Minibinder design against Paracoccus denitrificans UreF

The target was urease accessory protein UreF from Paracoccus denitrificans.

Target sequence: MTTITPEAARLRLAQYLSPAFPTGGFAWSQGLEWAMDQGAVTRATLPQWLEDWLDHGAGWCDAVLLSLALRRGADHAELDDLARAMCPCARRLAETVEQGTAFAANVAALTGRPQSAAALPVAVGRACGCLPLPAGEIIGLYLQAQAAALISAAVRFLPLGPVEGQAMLAGLQPALLAAAARAGTADPKDLASATWGADLAAMRHETMVTRIFRS

Starting binder sequence: ETLIEYLLDFLEGRAKYIAEELDDDDLAKEFDKLFKKYRKKAKKADNKEERRKLIAELRKSFIEIVEKAVR

In silico complex, binder last:
């Protein structure tokens, strides 16, 4: 139909990644609430947890899946199968699929184009593949939005102020940019290095009741 | 390589981490048996639909093994 300008595409991307975009993301913490509740993550160790999440945890997996989903000719159904199969437990599967389903439904409403349900990074990549923006920019902003949501969860749980949370997010920016650049040229084989102790912790404690978050 | 083969590589890494962290050699053997089974099935899969079914089955079987081991 029309060629969207890079400026308009950035606004669209910002809309998609906004906490106001109705994905239900506020209800989820990717296992962080449990980790904080168990004392495994504290105010002092949260920055390292975020870097680990980004470098070889769920953040890295999302970055690679998003990168693959952005590419011309991507098979989004197959990538969704992969994304779902990589989830370490039922709560983490529900987290990515429920958010991705809500995301897809809202994109369909905004664009008038049907969007099938998919895991969140796949749904985002599918919706953003047509945007005239570098893949690294899309991935970096996605990762920053996810990191901001995790920090927001931590502010609600730890003795951590909102301003300190924003400073922490700003401090993560070099790592976010590096991860986005690496993911931009990643292959599916790069997922094989993404093993993480938080995934095991989530598997061990799947039946535990969380107080604030569903994950 | 196909996506199921990449998934197998990914899950083998996760399985190794889990078995080492739990110090559970029997679990490691159970995972090896699972991956041998599904690598064989993946080689025999002739189309995308069959590969997609195997991905779903593999995930289910992997999670079941982990759930029993961490109870």
């Amino acid at each position: 139909m029309t060629t969207i300008t890079p400026e308009a595409a950035r606004l669209r991307l910002a809309q998609y990644l906004s906490p106001a975009f109705p994905t239900g993301g506020f209800a989820w913490s990717q296992g962080l609430e449990w980790a904080m509740d168990q004392g495994a993550v504290t105010r002092a160790t949260l920055p390292q947890w975020l870097e680990d999440w980004l470098d070889h945890g769920a953040g890295w997996c999302d970055a690679v899946l998003l990168s693959l989903a952005l590419r011309r000719g991507a098979d989004h159904a197959e990538l969704d199968d992969l994304a779902r199969a990589m989830c370490p437990c039922a709560r983490r599967l529900a987290e990515t699929v429920e958010q991705g389903t809500a995301f897809a439904a809202n994109v369909a409403a905004l664009t008038g184009r049907p969007q099938s349900a998919a895991a969140l990074p796949v749904a985002v990549g599918r919706a953003c593949g047509c945007l005239p923006l570098p893949a690294g920019e899309i991935i970096g902003l996605y990762l920053q939005a996810q990191a901001a949501a995790l920090i927001s969860a931590a502010v609600r749980f730890l003795p951590l102020g909102p301003v300190e949370g924003q400073a922490m997010l700003a401090g993560l920016q070099p790592a976010l940019l590096a991860a986005a650049a690496r993911a931009g040229t990643a292959d599916p084989k790069d997922l094989a290095s993404a093993t993480w102790g938080a995934d095991l912790a989530a598997m061990r404690h799947e039946t535990m009741v969380t107080r604030i978050f569903r994950s | 390589e196909t996506l199921i083969e990449y998934l197998l590589d990914f899950l083998e890494g996760r399985a190794k981490y889990i078995a080492e962290e739990l110090d559970d050699d029997d679990l490691a053997k159970e995972f090896d048996k699972l991956f041998k089974k599904y690598r064989k099935k993946a080689k025999k899969a002739d189309n995308k639909e069959e590969r997609r079914k195997l991905i779903a089955e593999l995930r289910k079987s992997f999670i079941e093994i982990v759930e029993k081991a961490v109870r």

All structures and binding outcomes here were computed predictions, not measurements.

1. The F10→W + R51→K + R59→L variant looked, in prediction, like a far worse binder than the starting design, which remained the incumbent. Binder F10 had sat against the target's C61, M86, L191 and A192, while R59 had hydrogen-bonded to the backbone of target R84; binder R51 was peripheral. The variant had no reliable placement. Crowding by the larger ring or loss of the hydrogen bond could have been responsible.

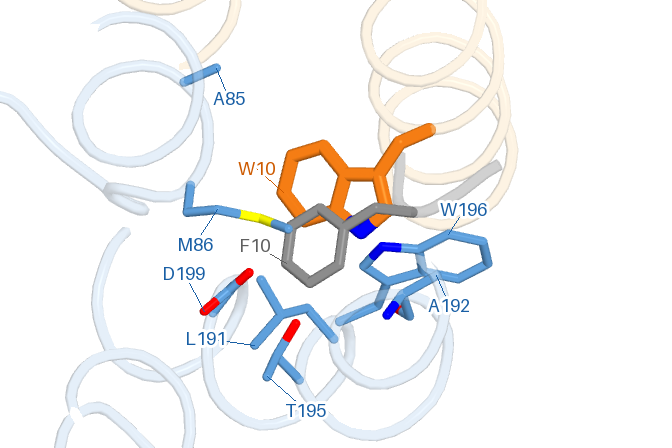
F10→W near target M86, L191 and A192, with the old side chain gray, the new one orange and target residues blue. These views use one predicted model apiece and draw its polar contacts as dashes; the text counts only contacts that most of the models share.

2. F10→E + Y17→I + I55→H probably impaired modelled binding severely, and no credible complex emerged. Binder Y17 had lain against target W196, G197 and L200, and binder I55 against target D81. A carboxylate in F10's hydrophobic site seemed the likeliest problem, though this step did not isolate it.

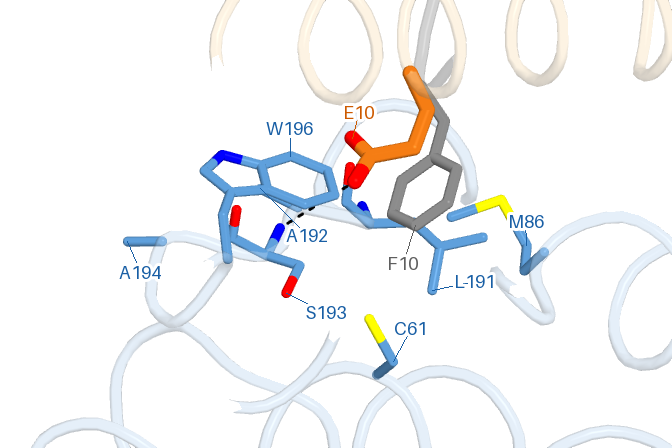
F10→E among target C61, M86, L191 and A192.

3. It seemed that L7→R + L11→F + E21→Q left predicted affinity much lower. On the binder's first helix, L7 had rested on target L82 and A85, L11 had grazed target A85, and E21 had met target L200. The variant could not be placed with confidence, plausibly because arginine brought a charge to a nonpolar patch.

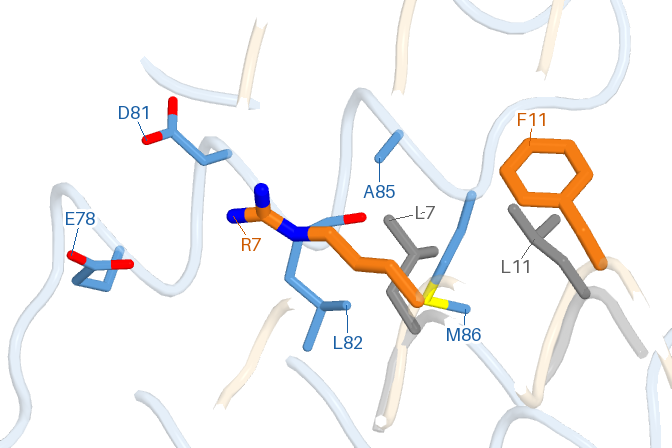
L7→R and L11→F beside target L82, A85 and M86.

4. Note: L7→M + F10→S + R52→D + I63→D was expected to weaken the complex greatly. No dependable pose was found. Serine removed the binder's F10 ring, and aspartates displaced both the salt-bridge partner of target D81 and the isoleucine against target P88. Lost packing and charge repulsion may both have contributed.

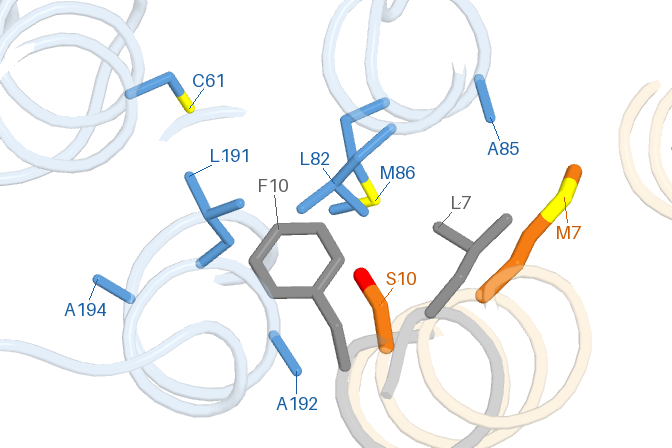
F10→S and L7→M near target C61, L82, M86 and L191.

5. In simulations, the L3→K + Y6→D + L7→P + R52→P variant bound far less favorably than the incumbent, without a settled position. Binder L3 had touched target E78, L82 and P188, and binder Y6 target P188 and K189. Both became charged, while prolines, lacking a backbone amide hydrogen, may have disrupted the first and third helices.

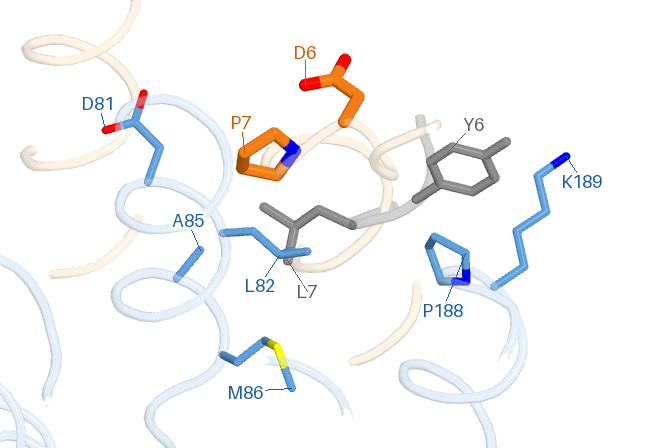
L7→P and Y6→D near target L82, A85, P188 and K189.

6. Set against the incumbent, L7→H + R14→M + Y17→W + R59→E showed far inferior computed binding and no trustworthy pose. Binder R14 had formed a salt bridge with target D199 and a hydrogen bond to the target's M86 backbone. Methionine could supply neither, and glutamate could not replace binder R59 as a donor. A polar histidine facing target L82 was another possible cost.

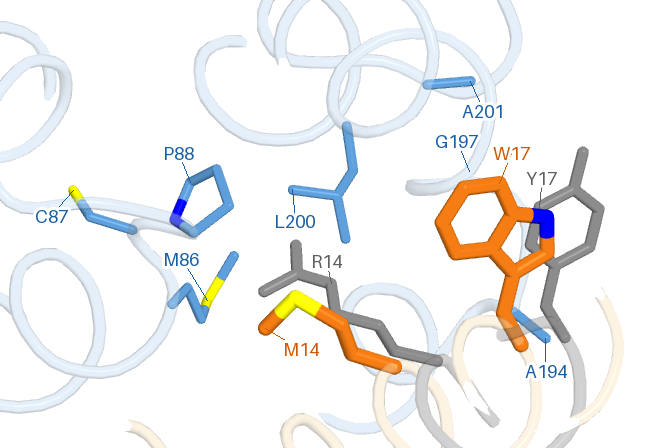
R14→M and Y17→W near target M86, P88, G197 and L200.

7. The R14→Q + E30→Q + E49→A + V70→F variant looked like a better binder in prediction and became the incumbent. Binder Q14 gave up the salt bridge but hydrogen-bonded to the backbone of target A194 and W196, suggesting that a neutral amide suited this loop. Binder F70 kept valine's contact with target R204, while binder positions 30 and 49 made no lasting contact. Elsewhere, binder L11 reached target W196 and binder R59 gained hydrogen bonds to the target's A85 and C87 backbone, although some first-helix packing was lost. No single replacement could be credited.

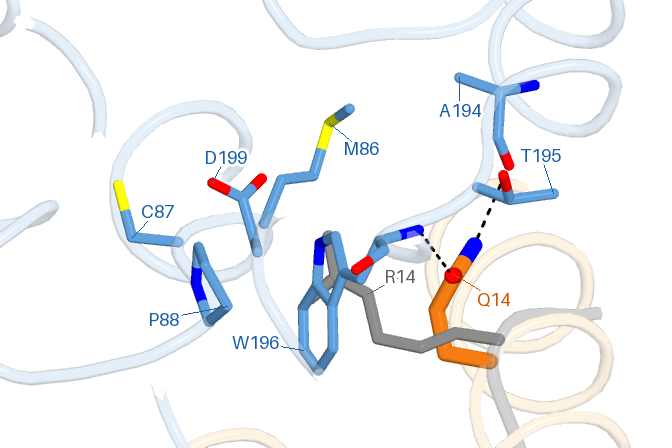
R14→Q beside target A194, T195, W196 and D199.

8. L27→V + I55→M + R71→S probably made no difference to modelled binding and was not kept. Binder M55 only brushed the target around D81, where isoleucine had packed. Binder position 27 stayed off the interface, and S71 skimmed target R211. Binder R59 lost its hydrogen bond to target A85 without evident net cost.

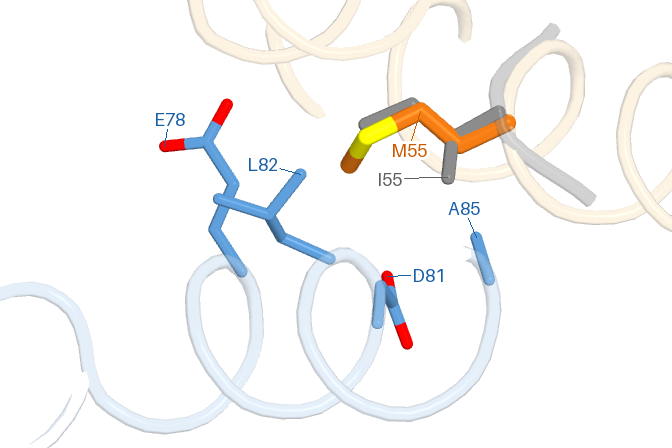
I55→M near target E78, D81, L82 and A85.

9. L3→E + E21→F + L22→M + F70→Y appeared to leave predicted affinity far lower, with no convincing complex. Binder L3 had nestled against target E78, L79 and L82, so glutamate there may have sacrificed packing while facing another acid. The other replaced residues had all lain near target R204, and their share was unresolved.

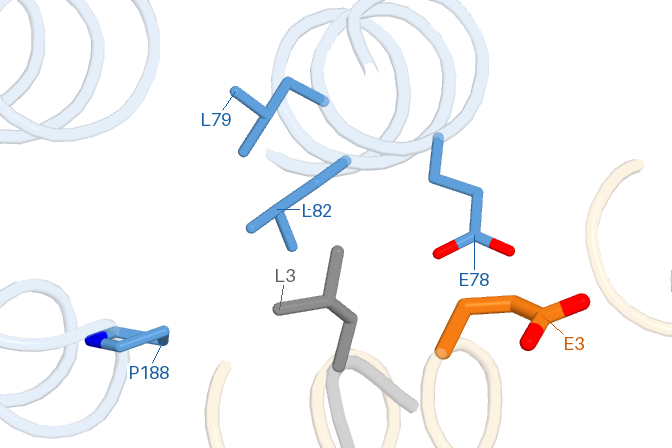
L3→E beside target E78, L79, L82 and P188.

10. Note: Y17→A + I55→M + V66→T was expected to leave the complex about as strong, and the incumbent stayed. Binder A17 touched target W196 instead of G197 and L200, binder M55 shifted to target L82, and binder T66 hydrogen-bonded to the target's P88 backbone. Gains and losses along the first helix may have balanced. The ring at binder position 17 seemed dispensable in this combination.

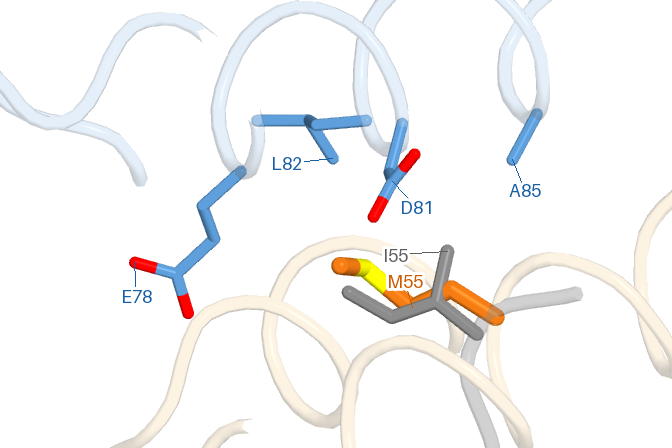
I55→M facing target D81, L82 and A85.

11. In simulations, L7→V + K48→Y + I55→F + F70→M bound much less favorably than the incumbent and found no reliable orientation. Tyrosine removed the charge with which binder K48 had paired with target D75. Valine, shorter than leucine and less suited to helices, may also have covered target L82 and A85 poorly.

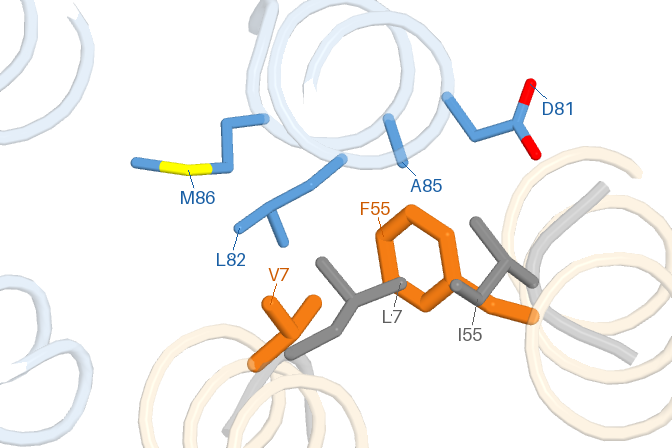
L7→V and I55→F laid onto the earlier design's pose, near target D81, L82 and A85.

12. Set against the incumbent, Y6→H + E21→Y + F62→N showed superior predicted binding and was carried forward. Binder H6 retained tyrosine's contacts with target P188 and K189. Binder Y21 lay against target L200, where glutamate had only grazed target R204, while binder N62 gave up phenylalanine's contact with target W196. Binder Q14 exchanged its hydrogen bond to target A194 for one to the M86 backbone, and binder L7 also reached M86. Aromatic cover for L200 was a plausible but unisolated benefit.

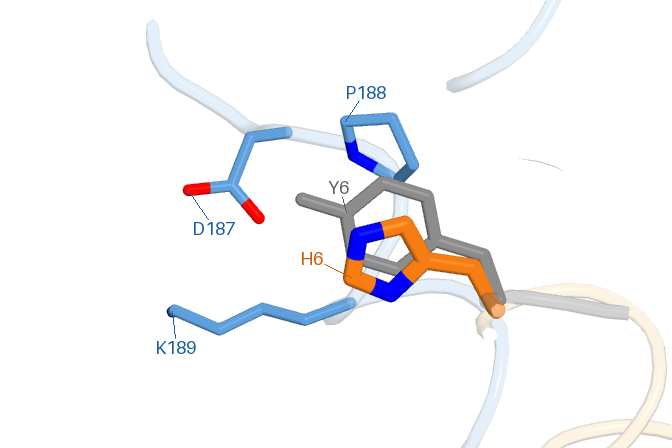
Y6→H beside target D187, P188 and K189.

13. The Y17→F + R59→W + I63→W + E67→R variant looked like a far worse binder than the new incumbent when modelled. Both tryptophans found contacts around the target's C87–C89 loop, and binder F17 kept its packing. However, binder R67 lost glutamate's contact with target C89 and its hydrogen bond to the A90 backbone. Binder Q14 and V66 left target P88, and Q14 lost its bond to target M86. The bulky rings may have unsettled the fit around this loop.

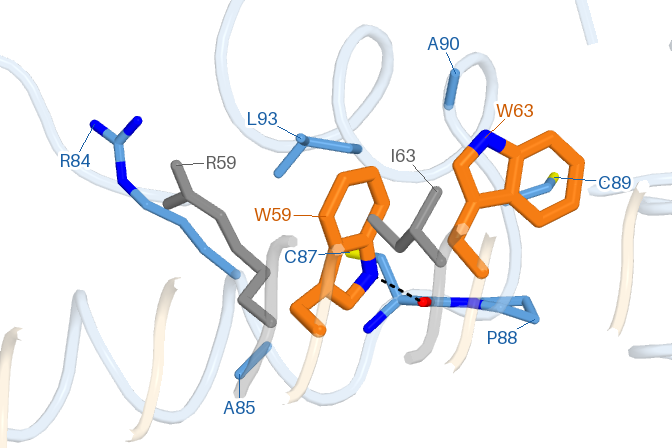
R59→W and I63→W around target C87, P88, C89 and A90.

14. L11→I + N62→G + F70→I probably impaired computed binding greatly, leaving the pose uncertain. Binder F70 had spanned target L200, M203 and R204, whereas binder L11 and N62 hardly reached the target. Isoleucine may have covered that surface less well, and glycine may have loosened the third helix.

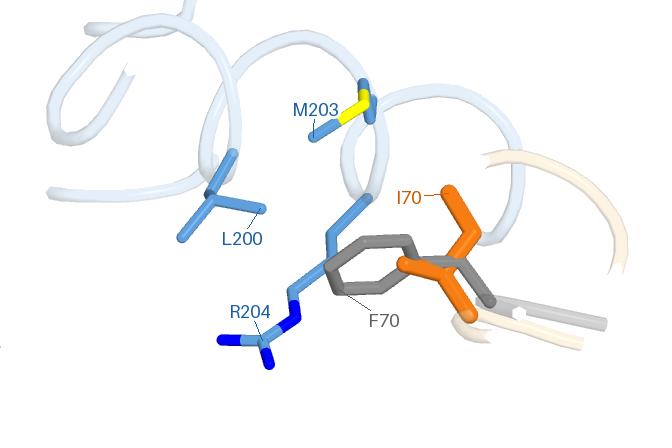
F70→I beside target L200, M203 and R204.

15. It seemed that L3→P + I18→F + I63→L left predicted affinity much lower. Binder P3 lost leucine's contacts with target E78, L82 and P188. Binder F18 added target P88 and binder L63 kept target C89, but the binder's V66 and E67 lost their packing on those same residues. The loss at position 3 was the most visible suspect.

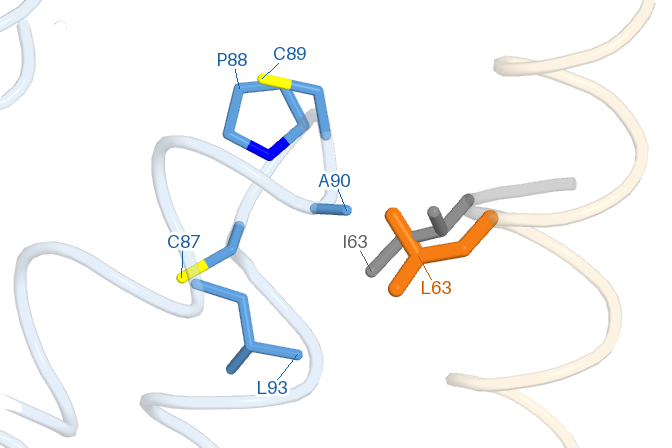
I63→L near target P88, C89 and A90.

16. Note: L3→D + R52→E + I63→V was expected to weaken the complex sharply, and the incumbent stood. No believable arrangement emerged. Binder L3 had faced target E78 and binder R52 had paired with target D81, so both new carboxylates were probably repelled by this acidic helix.

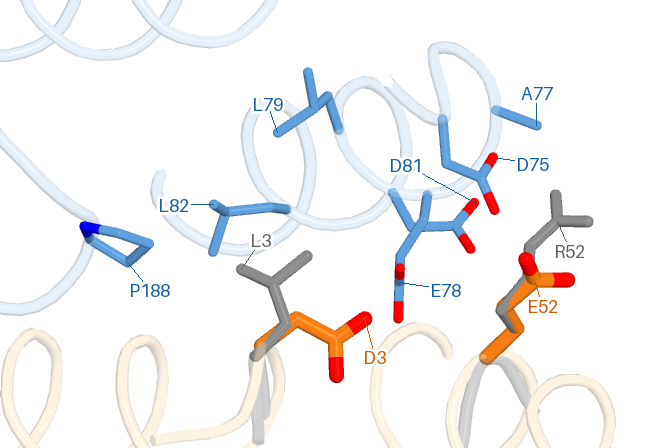
L3→D and R52→E laid onto the earlier design's pose, near target E78, D81 and L82.

The best design came from step 12 and was predicted to bind far better than the start. It carried Y6→H + R14→Q + E21→Y + E30→Q + E49→A + F62→N + V70→F.

Final sequence: ETLIEHLLDFLEGQAKYIAEYLDDDDLAKQFDKLFKKYRKKAKKADNKAERRKLIAELRKSNIEIVEKAFR

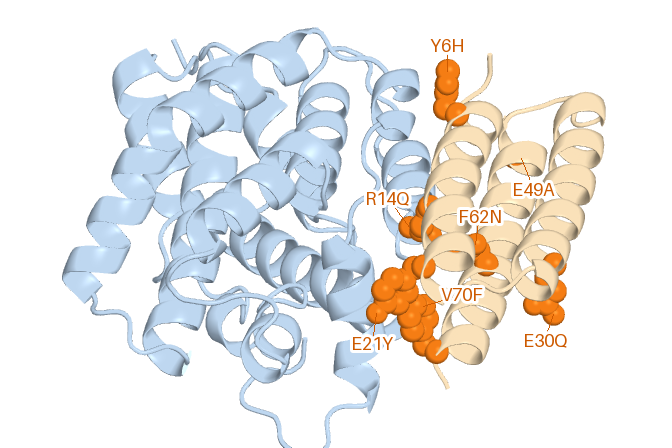
The final complex, with the target pale blue, the binder pale orange and side chains that differ from the start as orange spheres.

On the binder's first helix, the predictions favored hydrophobic L3, L7 and F10 against the target surface formed by L82, M86 and L191. They also favored combinations with a ring at binder position 6 by target P188, a neutral amide at 14 bonding to target backbone, and aromatics at 21 and 70 near target L200. On the third helix, the favored design kept positive K48 and R52 opposite target D75 and D81, with binder R59, I63, V66 and E67 lining the target's R84–A90 stretch. Binder positions 17, 55 and 66 tolerated some change.

The predictions disfavored sets that put charges at binder positions 3, 7 or 10, acids at 52, tryptophans at 59 and 63, or proline or glycine in the helices. Even conservative replacements at 7, 10, 63 and 70 appeared only in losing variants. Because every step combined replacements, these preferences remained inferences for any single position.